The target was the response regulator PleD from Bacteroidota, possibly a single domain of it: MAGVGKYSRIMLVDDNPMDNLVNSKLIESAGFAKSIKVFETAKETLEFLKNAKSDDLPEIIFLDIIMPGMDGFQFLEEFEKLGDGIVKQSKVVLLSTSDSFKDLNRANKNKLVRKFLNKPLTNEMLLAINI

The starting design was a 74-residue minibinder: SRRRELRRFKRQIRQLAEIVDSPETLRETYEAAKKLADQPLYRALVDIYERHPEDPDRVLREMKAALARFAAAQ

Here is the predicted structure of the unmutated complex.
Amino acid sequence: MAGVGKYSRIMLVDDNPMDNLVNSKLIESAGFAKSIKVFETAKETLEFLKNAKSDDLPEIIFLDIIMPGMDGFQFLEEFEKLGDGIVKQSKVVLLSTSDSFKDLNRANKNKLVRKFLNKPLTNEMLLAINI
Amino acid sequence: SRRRELRRFKRQIRQLAEIVDSPETLRETYEAAKKLADQPLYRALVDIYERHPEDPDRVLREMKAALARFAAAQ
Repeated sequence: MAGVGKYSRIMLVDDNPMDNLVNSKLIESAGFAKSIKVFETAKETLEFLKNAKSDDLPEIIFLDIIMPGMDGFQFLEEFEKLGDGIVKQSKVVLLSTSDSFKDLNRANKNKLVRKFLNKPLTNEMLLAINI
Repeated sequence: SRRRELRRFKRQIRQLAEIVDSPETLRETYEAAKKLADQPLYRALVDIYERHPEDPDRVLREMKAALARFAAAQ
């Protein structure tokens, strides 16, 4: 049950501003998190995480796979290089518009990926998240 | 599959229609839609907002109607 700010800080990373808007409003209405930070590119996200103090790190990163420039899997490669403190604190949930078994298999083999979910994010999906 | 992607897109349109409920949300929707205005749905939302920027109740009704029509047509 996504009640009273189950998480303190979460992050949405998606190049599509409409997806970010819809997901932000859903997360807000569900009371899933106290704070939401939104990035439209993987590079901006990595720069933030690299320079963030521990108190500013997100507990969950909702990460879109398909993004121009650096995609979600390429993001995960760079994210791993940021070190265990960040990697263990900021858990990744991949979001996809695709039913590709290739992407599902890649996600399942990536130790950094805690969940793979299809867009759009739903209240039922949020209720099921406990990571 | 293209059919599954269409169903998911249709669900997202319905979710957007449900959250477009206040003048602040209308502005956020407009700003996001402007970035995506090469797509017919978002062009329509942009046009609606720009036609009546000082009548938020009308913009709200027209955007919700457009979203519902796009969801139904898919």

The site comprised a helical stretch of the target (Pro17, Met18, Asp19, Leu21, Val22, Lys25) and nearby residues including Glu40, Thr97, Asp99, Lys119, Pro120 and Leu121. The binder faced it mainly with its first two helices. All structures and outcomes here were computed, and none was checked by experiment. Each step was compared with the template, the best design up to that point. Swaps always refer to the binder.

The first step was Gln15Arg. In helix 1, Gln15 rested against target Val22 and Pro120 and hydrogen-bonded to the backbone of Leu121. Predicted binding was essentially unchanged. Arginine kept these contacts, probably because it too offers a long stem ending in a hydrogen-bond donor.

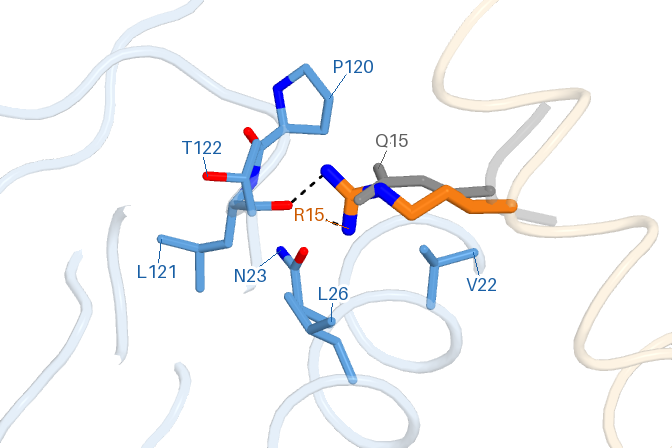
Gln15Arg near target Val22, Pro120 and Leu121, with the old side chain gray, the new one orange and the target's residues blue. These views use one predicted model apiece and draw its polar contacts as dashes; the text counts only contacts that most of the models share.

Next came Glu5Gln/Ala33Leu. Glu5 had no consistent contact with the target, while Ala33, in helix 2, grazed target Met18. The pair was predicted to diminish binding sharply. The complex could not be modelled reliably; leucine may have crowded a tight spot, but neither swap was tested alone.

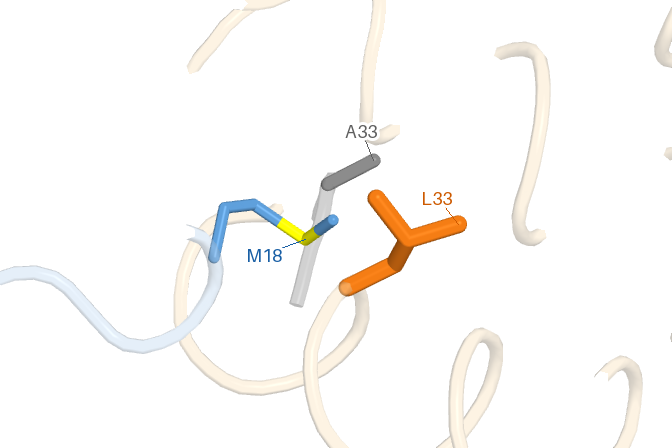
Ala33Leu beside target Met18.

Arg11Glu/Ile19Thr altered helix 1, where Arg11 lay against target Pro120 and Ile19 against Val22 and Lys25. The result was a predicted gain, and this design became the template. Glu11 still met Pro120, while Thr19 touched target Leu21 and Lys25. Reversing a charge on this arginine-rich helix may have eased repulsion, though the contacts offered no clear explanation.

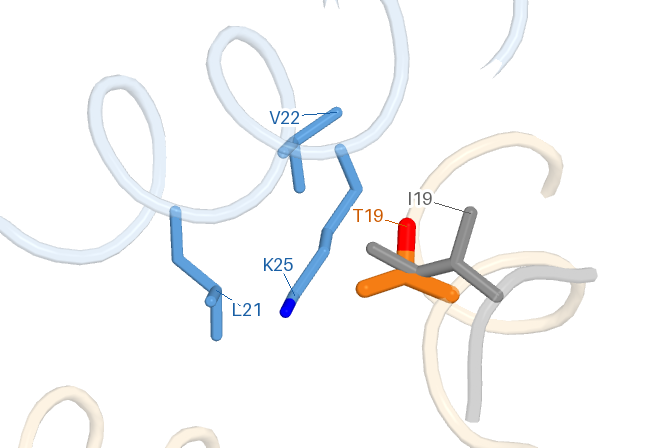
Ile19Thr among target Leu21, Val22 and Lys25.

Lys35Arg changed a helix 2 residue that leaned on target Pro17 and formed a salt bridge with Glu40. It was predicted to boost binding and joined the template. Arginine preserved both interactions, and its broad, flat guanidinium group plausibly paired better with the carboxylate.

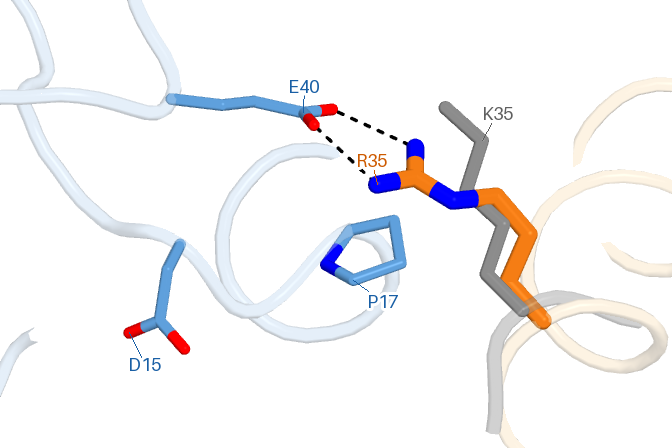
Lys35Arg with target Asp15, Pro17 and Glu40.

Thr29Trp enlarged a helix 2 side chain that sat against target Met18. This variant was predicted to bind more weakly. Tryptophan still touched Met18 and binder Thr19 reached target Val22, but binder Arg4 and Gln12 lost their packing against target Asp99 and Pro120, respectively. The large ring may have nudged the binder out of position.

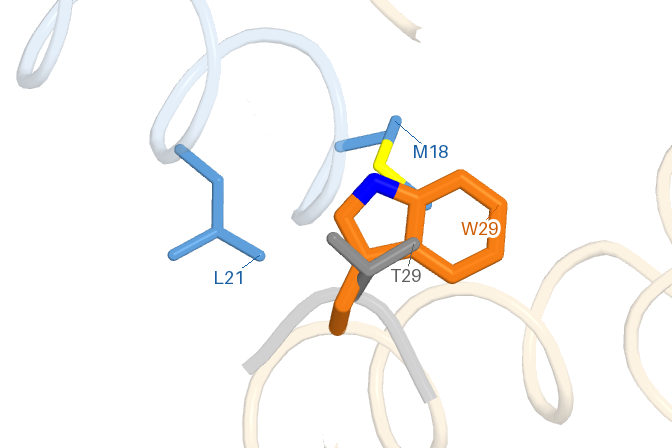
Thr29Trp near target Met18 and Leu21.

Leu36Trp replaced the helix 2 leucine lying against target Pro17. A large predicted loss followed. No dependable bound arrangement emerged, perhaps because the rigid indole could not fit where leucine had.

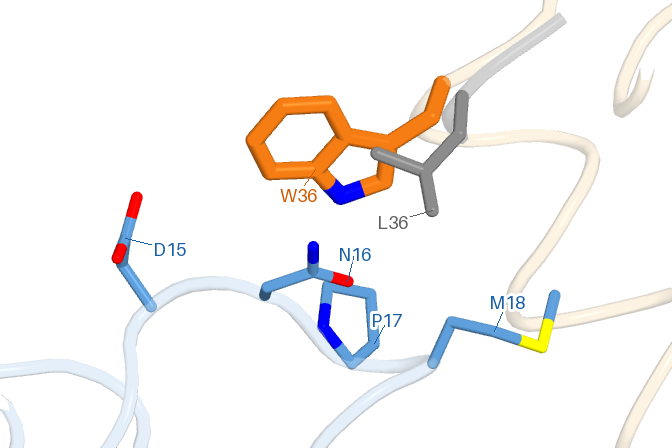
Leu36Trp beside target Asn16, Pro17 and Met18.

In Ser1His/Arg8Tyr, the outgoing serine only brushed target Asp99, whereas Arg8 hydrogen-bonded to the backbone of target Thr97 and touched Pro120. Together the swaps were expected to hurt binding. His1 made no lasting contact. Tyr8 met target Thr97, Lys119 and Pro120 and hydrogen-bonded to Asp19, as did binder Gln12, which left Pro120. Losing arginine's charge and backbone bond may have outweighed these additions, although the swaps were not separated.

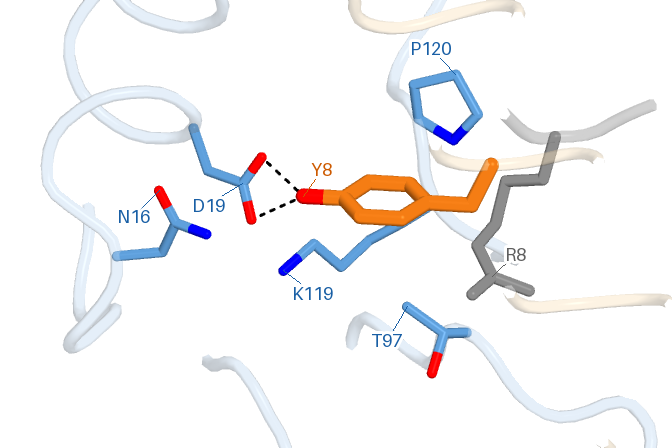
Arg8Tyr among target Asp19, Thr97, Lys119 and Pro120.

The following step combined Gln15Arg/Thr19Ile. In the template, Gln15 engaged target Val22 and the Leu121 backbone, and Thr19 touched Lys25. The combination was expected to be a weaker binder. Arg15 added a hydrogen bond to target Asn23 and Ile19 spread onto Leu21 and Val22, while binder Gln12 again traded target Pro120 for Asp19. That shift may have mattered, but added contacts alone were evidently a poor guide.

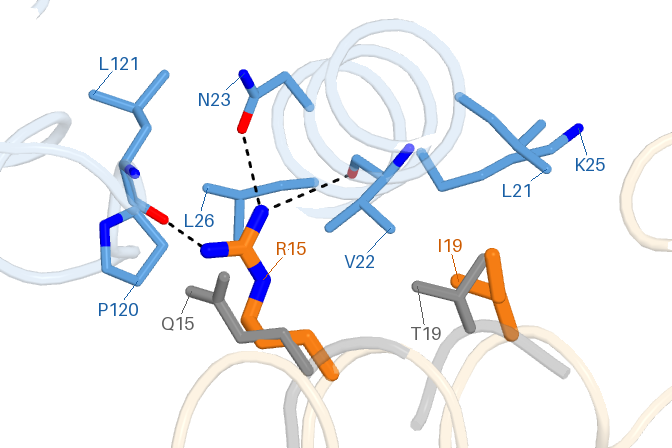
Gln15Arg/Thr19Ile with target Leu21, Val22, Asn23, Lys25 and Leu121.

Thr29Val exchanged a hydroxyl for a methyl group in a residue contacting target Met18. The prediction hardly moved, and the template stayed. Valine only skimmed target Met18 and Leu21. Taken with the tryptophan result, this suggested that size mattered more here than polarity.

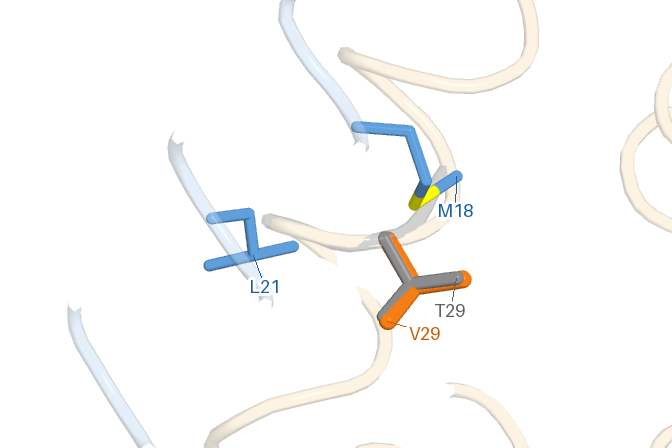
Thr29Val near target Met18 and Leu21.

Thr19Trp/Leu36Thr changed the residues resting on target Lys25 and Pro17, respectively. The variant was predicted to bind far more weakly. Trp19 touched target Leu21 and Lys25, and Thr36 left Pro17 for Met18, hydrogen-bonding to its backbone. Binder Gln12 also moved from target Pro120 to Asp19. Either the new bulk or the loss of leucine's nonpolar cover could have been responsible.

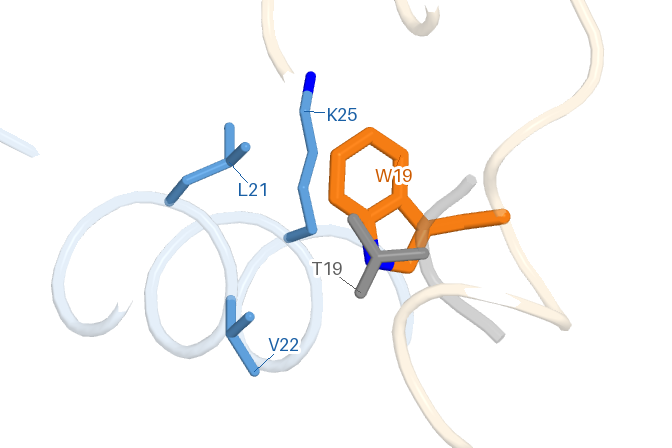
Thr19Trp beside target Leu21, Val22 and Lys25.

Thr19Ile was then tried alone, restoring the original residue where threonine touched target Lys25. Predicted binding held level, so threonine remained. Isoleucine contacted target Leu21, Val22 and Lys25 to no apparent benefit. This pointed to Arg11Glu as the likelier source of the earlier predicted gain, although position 35 had changed in the meantime.

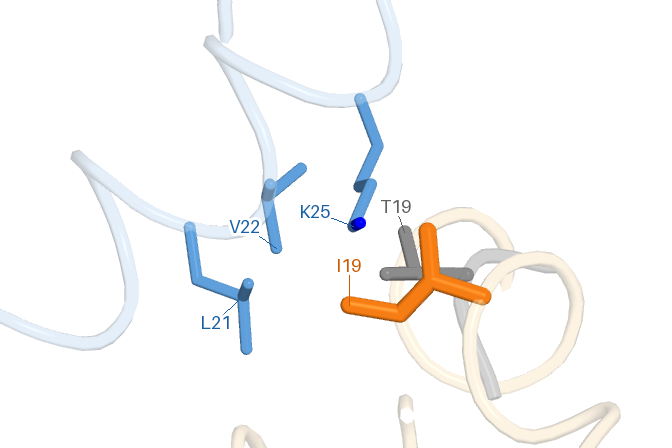
Thr19Ile among target Leu21, Val22 and Lys25.

Ala33Trp/Arg35Lys replaced the alanine at the edge of target Met18 and the arginine spanning Pro17 and Glu40. The predicted loss was severe, and the binder could not be placed with confidence. Lysine had been compatible with a modelled complex earlier, so crowding by Trp33 probably caused much of the damage.

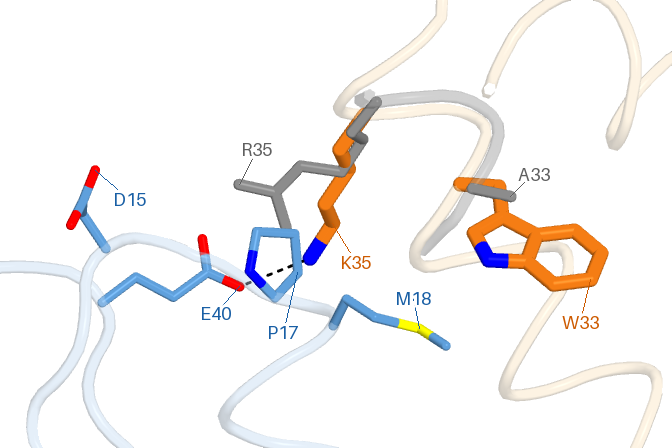
Ala33Trp/Arg35Lys with target Pro17, Met18 and Glu40.

With Gln12Met/Arg35His, the residues replaced were a helix 1 glutamine touching target Pro120 and, again, the arginine paired with Glu40. These swaps were predicted to diminish binding. Met12 kept target Pro120 and His35 kept Pro17, but the salt bridge vanished. Histidine, shorter and mostly uncharged, was a plausible cause, though methionine's share was unknown.

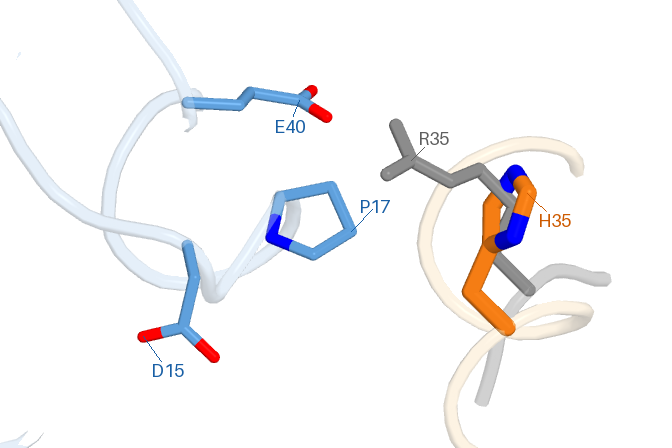
Arg35His near target Asp15, Pro17 and Glu40.

Ala32Glu altered a helix 2 residue nestled against target Pro17 and Met18. It was expected to hurt binding greatly. No trustworthy complex was obtained, probably because a longer, charged side chain found neither room nor a partner on this nonpolar patch.

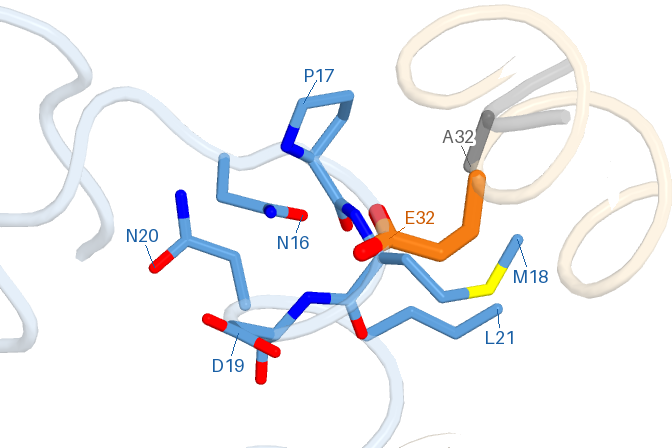
Ala32Glu, laid onto the template's pose, near target Pro17, Met18 and Asp19.

Glu28Ala shortened a helix 2 residue that touched target Leu21 and formed a salt bridge with Lys25. It made no appreciable difference to predicted binding and was not kept. Alanine still met Leu21, and binder Asp21 took over the pairing with target Lys25, which may have compensated.

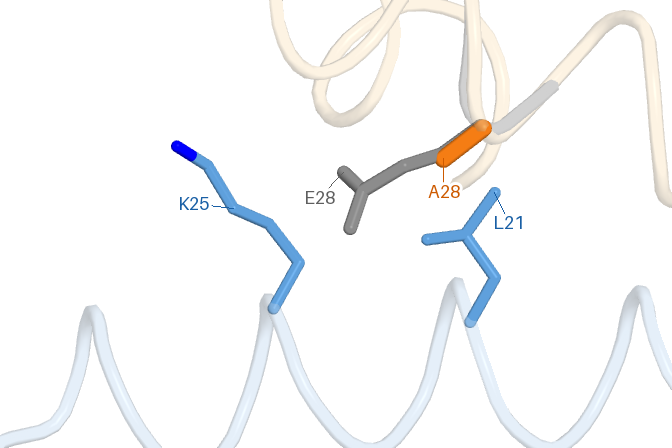
Glu28Ala beside target Leu21 and Lys25.

Ala32Gly removed the methyl group that lay against target Pro17 and Met18. This design was expected to be a much weaker binder. Glycine scarcely reached either residue, and binder Glu28 lost its salt bridge to target Lys25. The methyl probably filled a snug space, and glycine may also have loosened the helix.

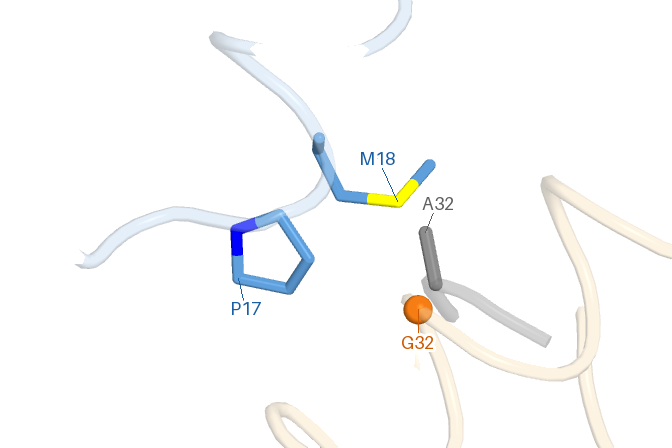
Ala32Gly against target Pro17 and Met18.

Arg35Gln put a neutral amide in place of the arginine contacting target Pro17 and Glu40. The outcome was a predicted loss. Glutamine retained Pro17 but could not form the salt bridge, supporting a role for positive charge here.

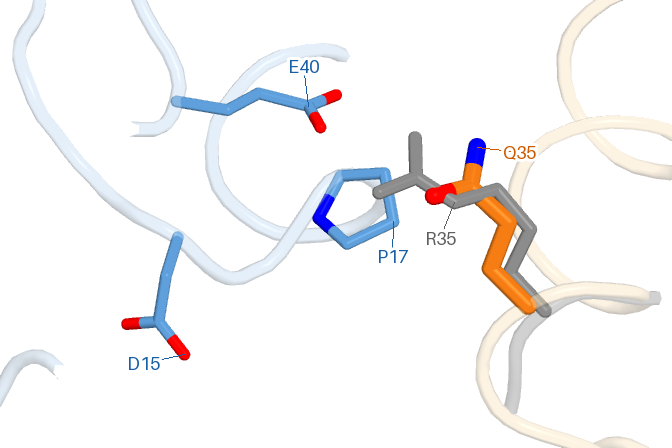
Arg35Gln with target Asp15, Pro17 and Glu40.

The best design overall carried Arg11Glu/Ile19Thr/Lys35Arg. It had a confidently modelled interface and was predicted to bind more tightly than the start: SRRRELRRFKEQIRQLAETVDSPETLRETYEAAKRLADQPLYRALVDIYERHPEDPDRVLREMKAALARFAAAQ

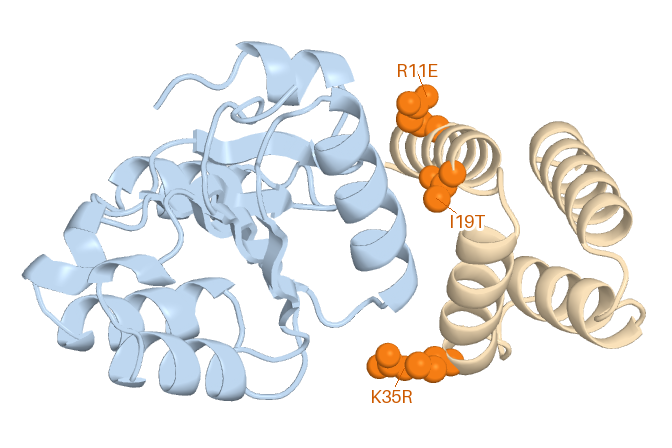
The whole final complex, with the target pale blue, the binder pale orange and the side chains that differ from the start as orange spheres.

For this target, the predictions favored a close fit of helix 2 around target Pro17 and Met18. That meant alanine at binder position 32, a compact threonine or valine at 29, and keeping Ala33 and Leu36. At position 35, arginine was preferred for its pairing with target Glu40, ahead of lysine or glutamine. Binder Leu16 and Tyr42 also covered target Met18, but were never varied.

Along helix 1, the favored design kept Arg4 by target Asp99, Arg8 at the Thr97 backbone, Glu11 and Gln12 against Pro120, and a hydrogen-bond donor at 15 for the Leu121 backbone. Binder positions near target Lys25 were more forgiving: 19 accepted threonine or isoleucine, and 28 glutamate or alanine.

The predictions argued against tryptophan at binder positions 29 and 36, glutamate or glycine at 32, a neutral residue at 35 and, less certainly, added bulk at 19 or 33. Extra contacts often brought no predicted gain, particularly when existing ones were displaced.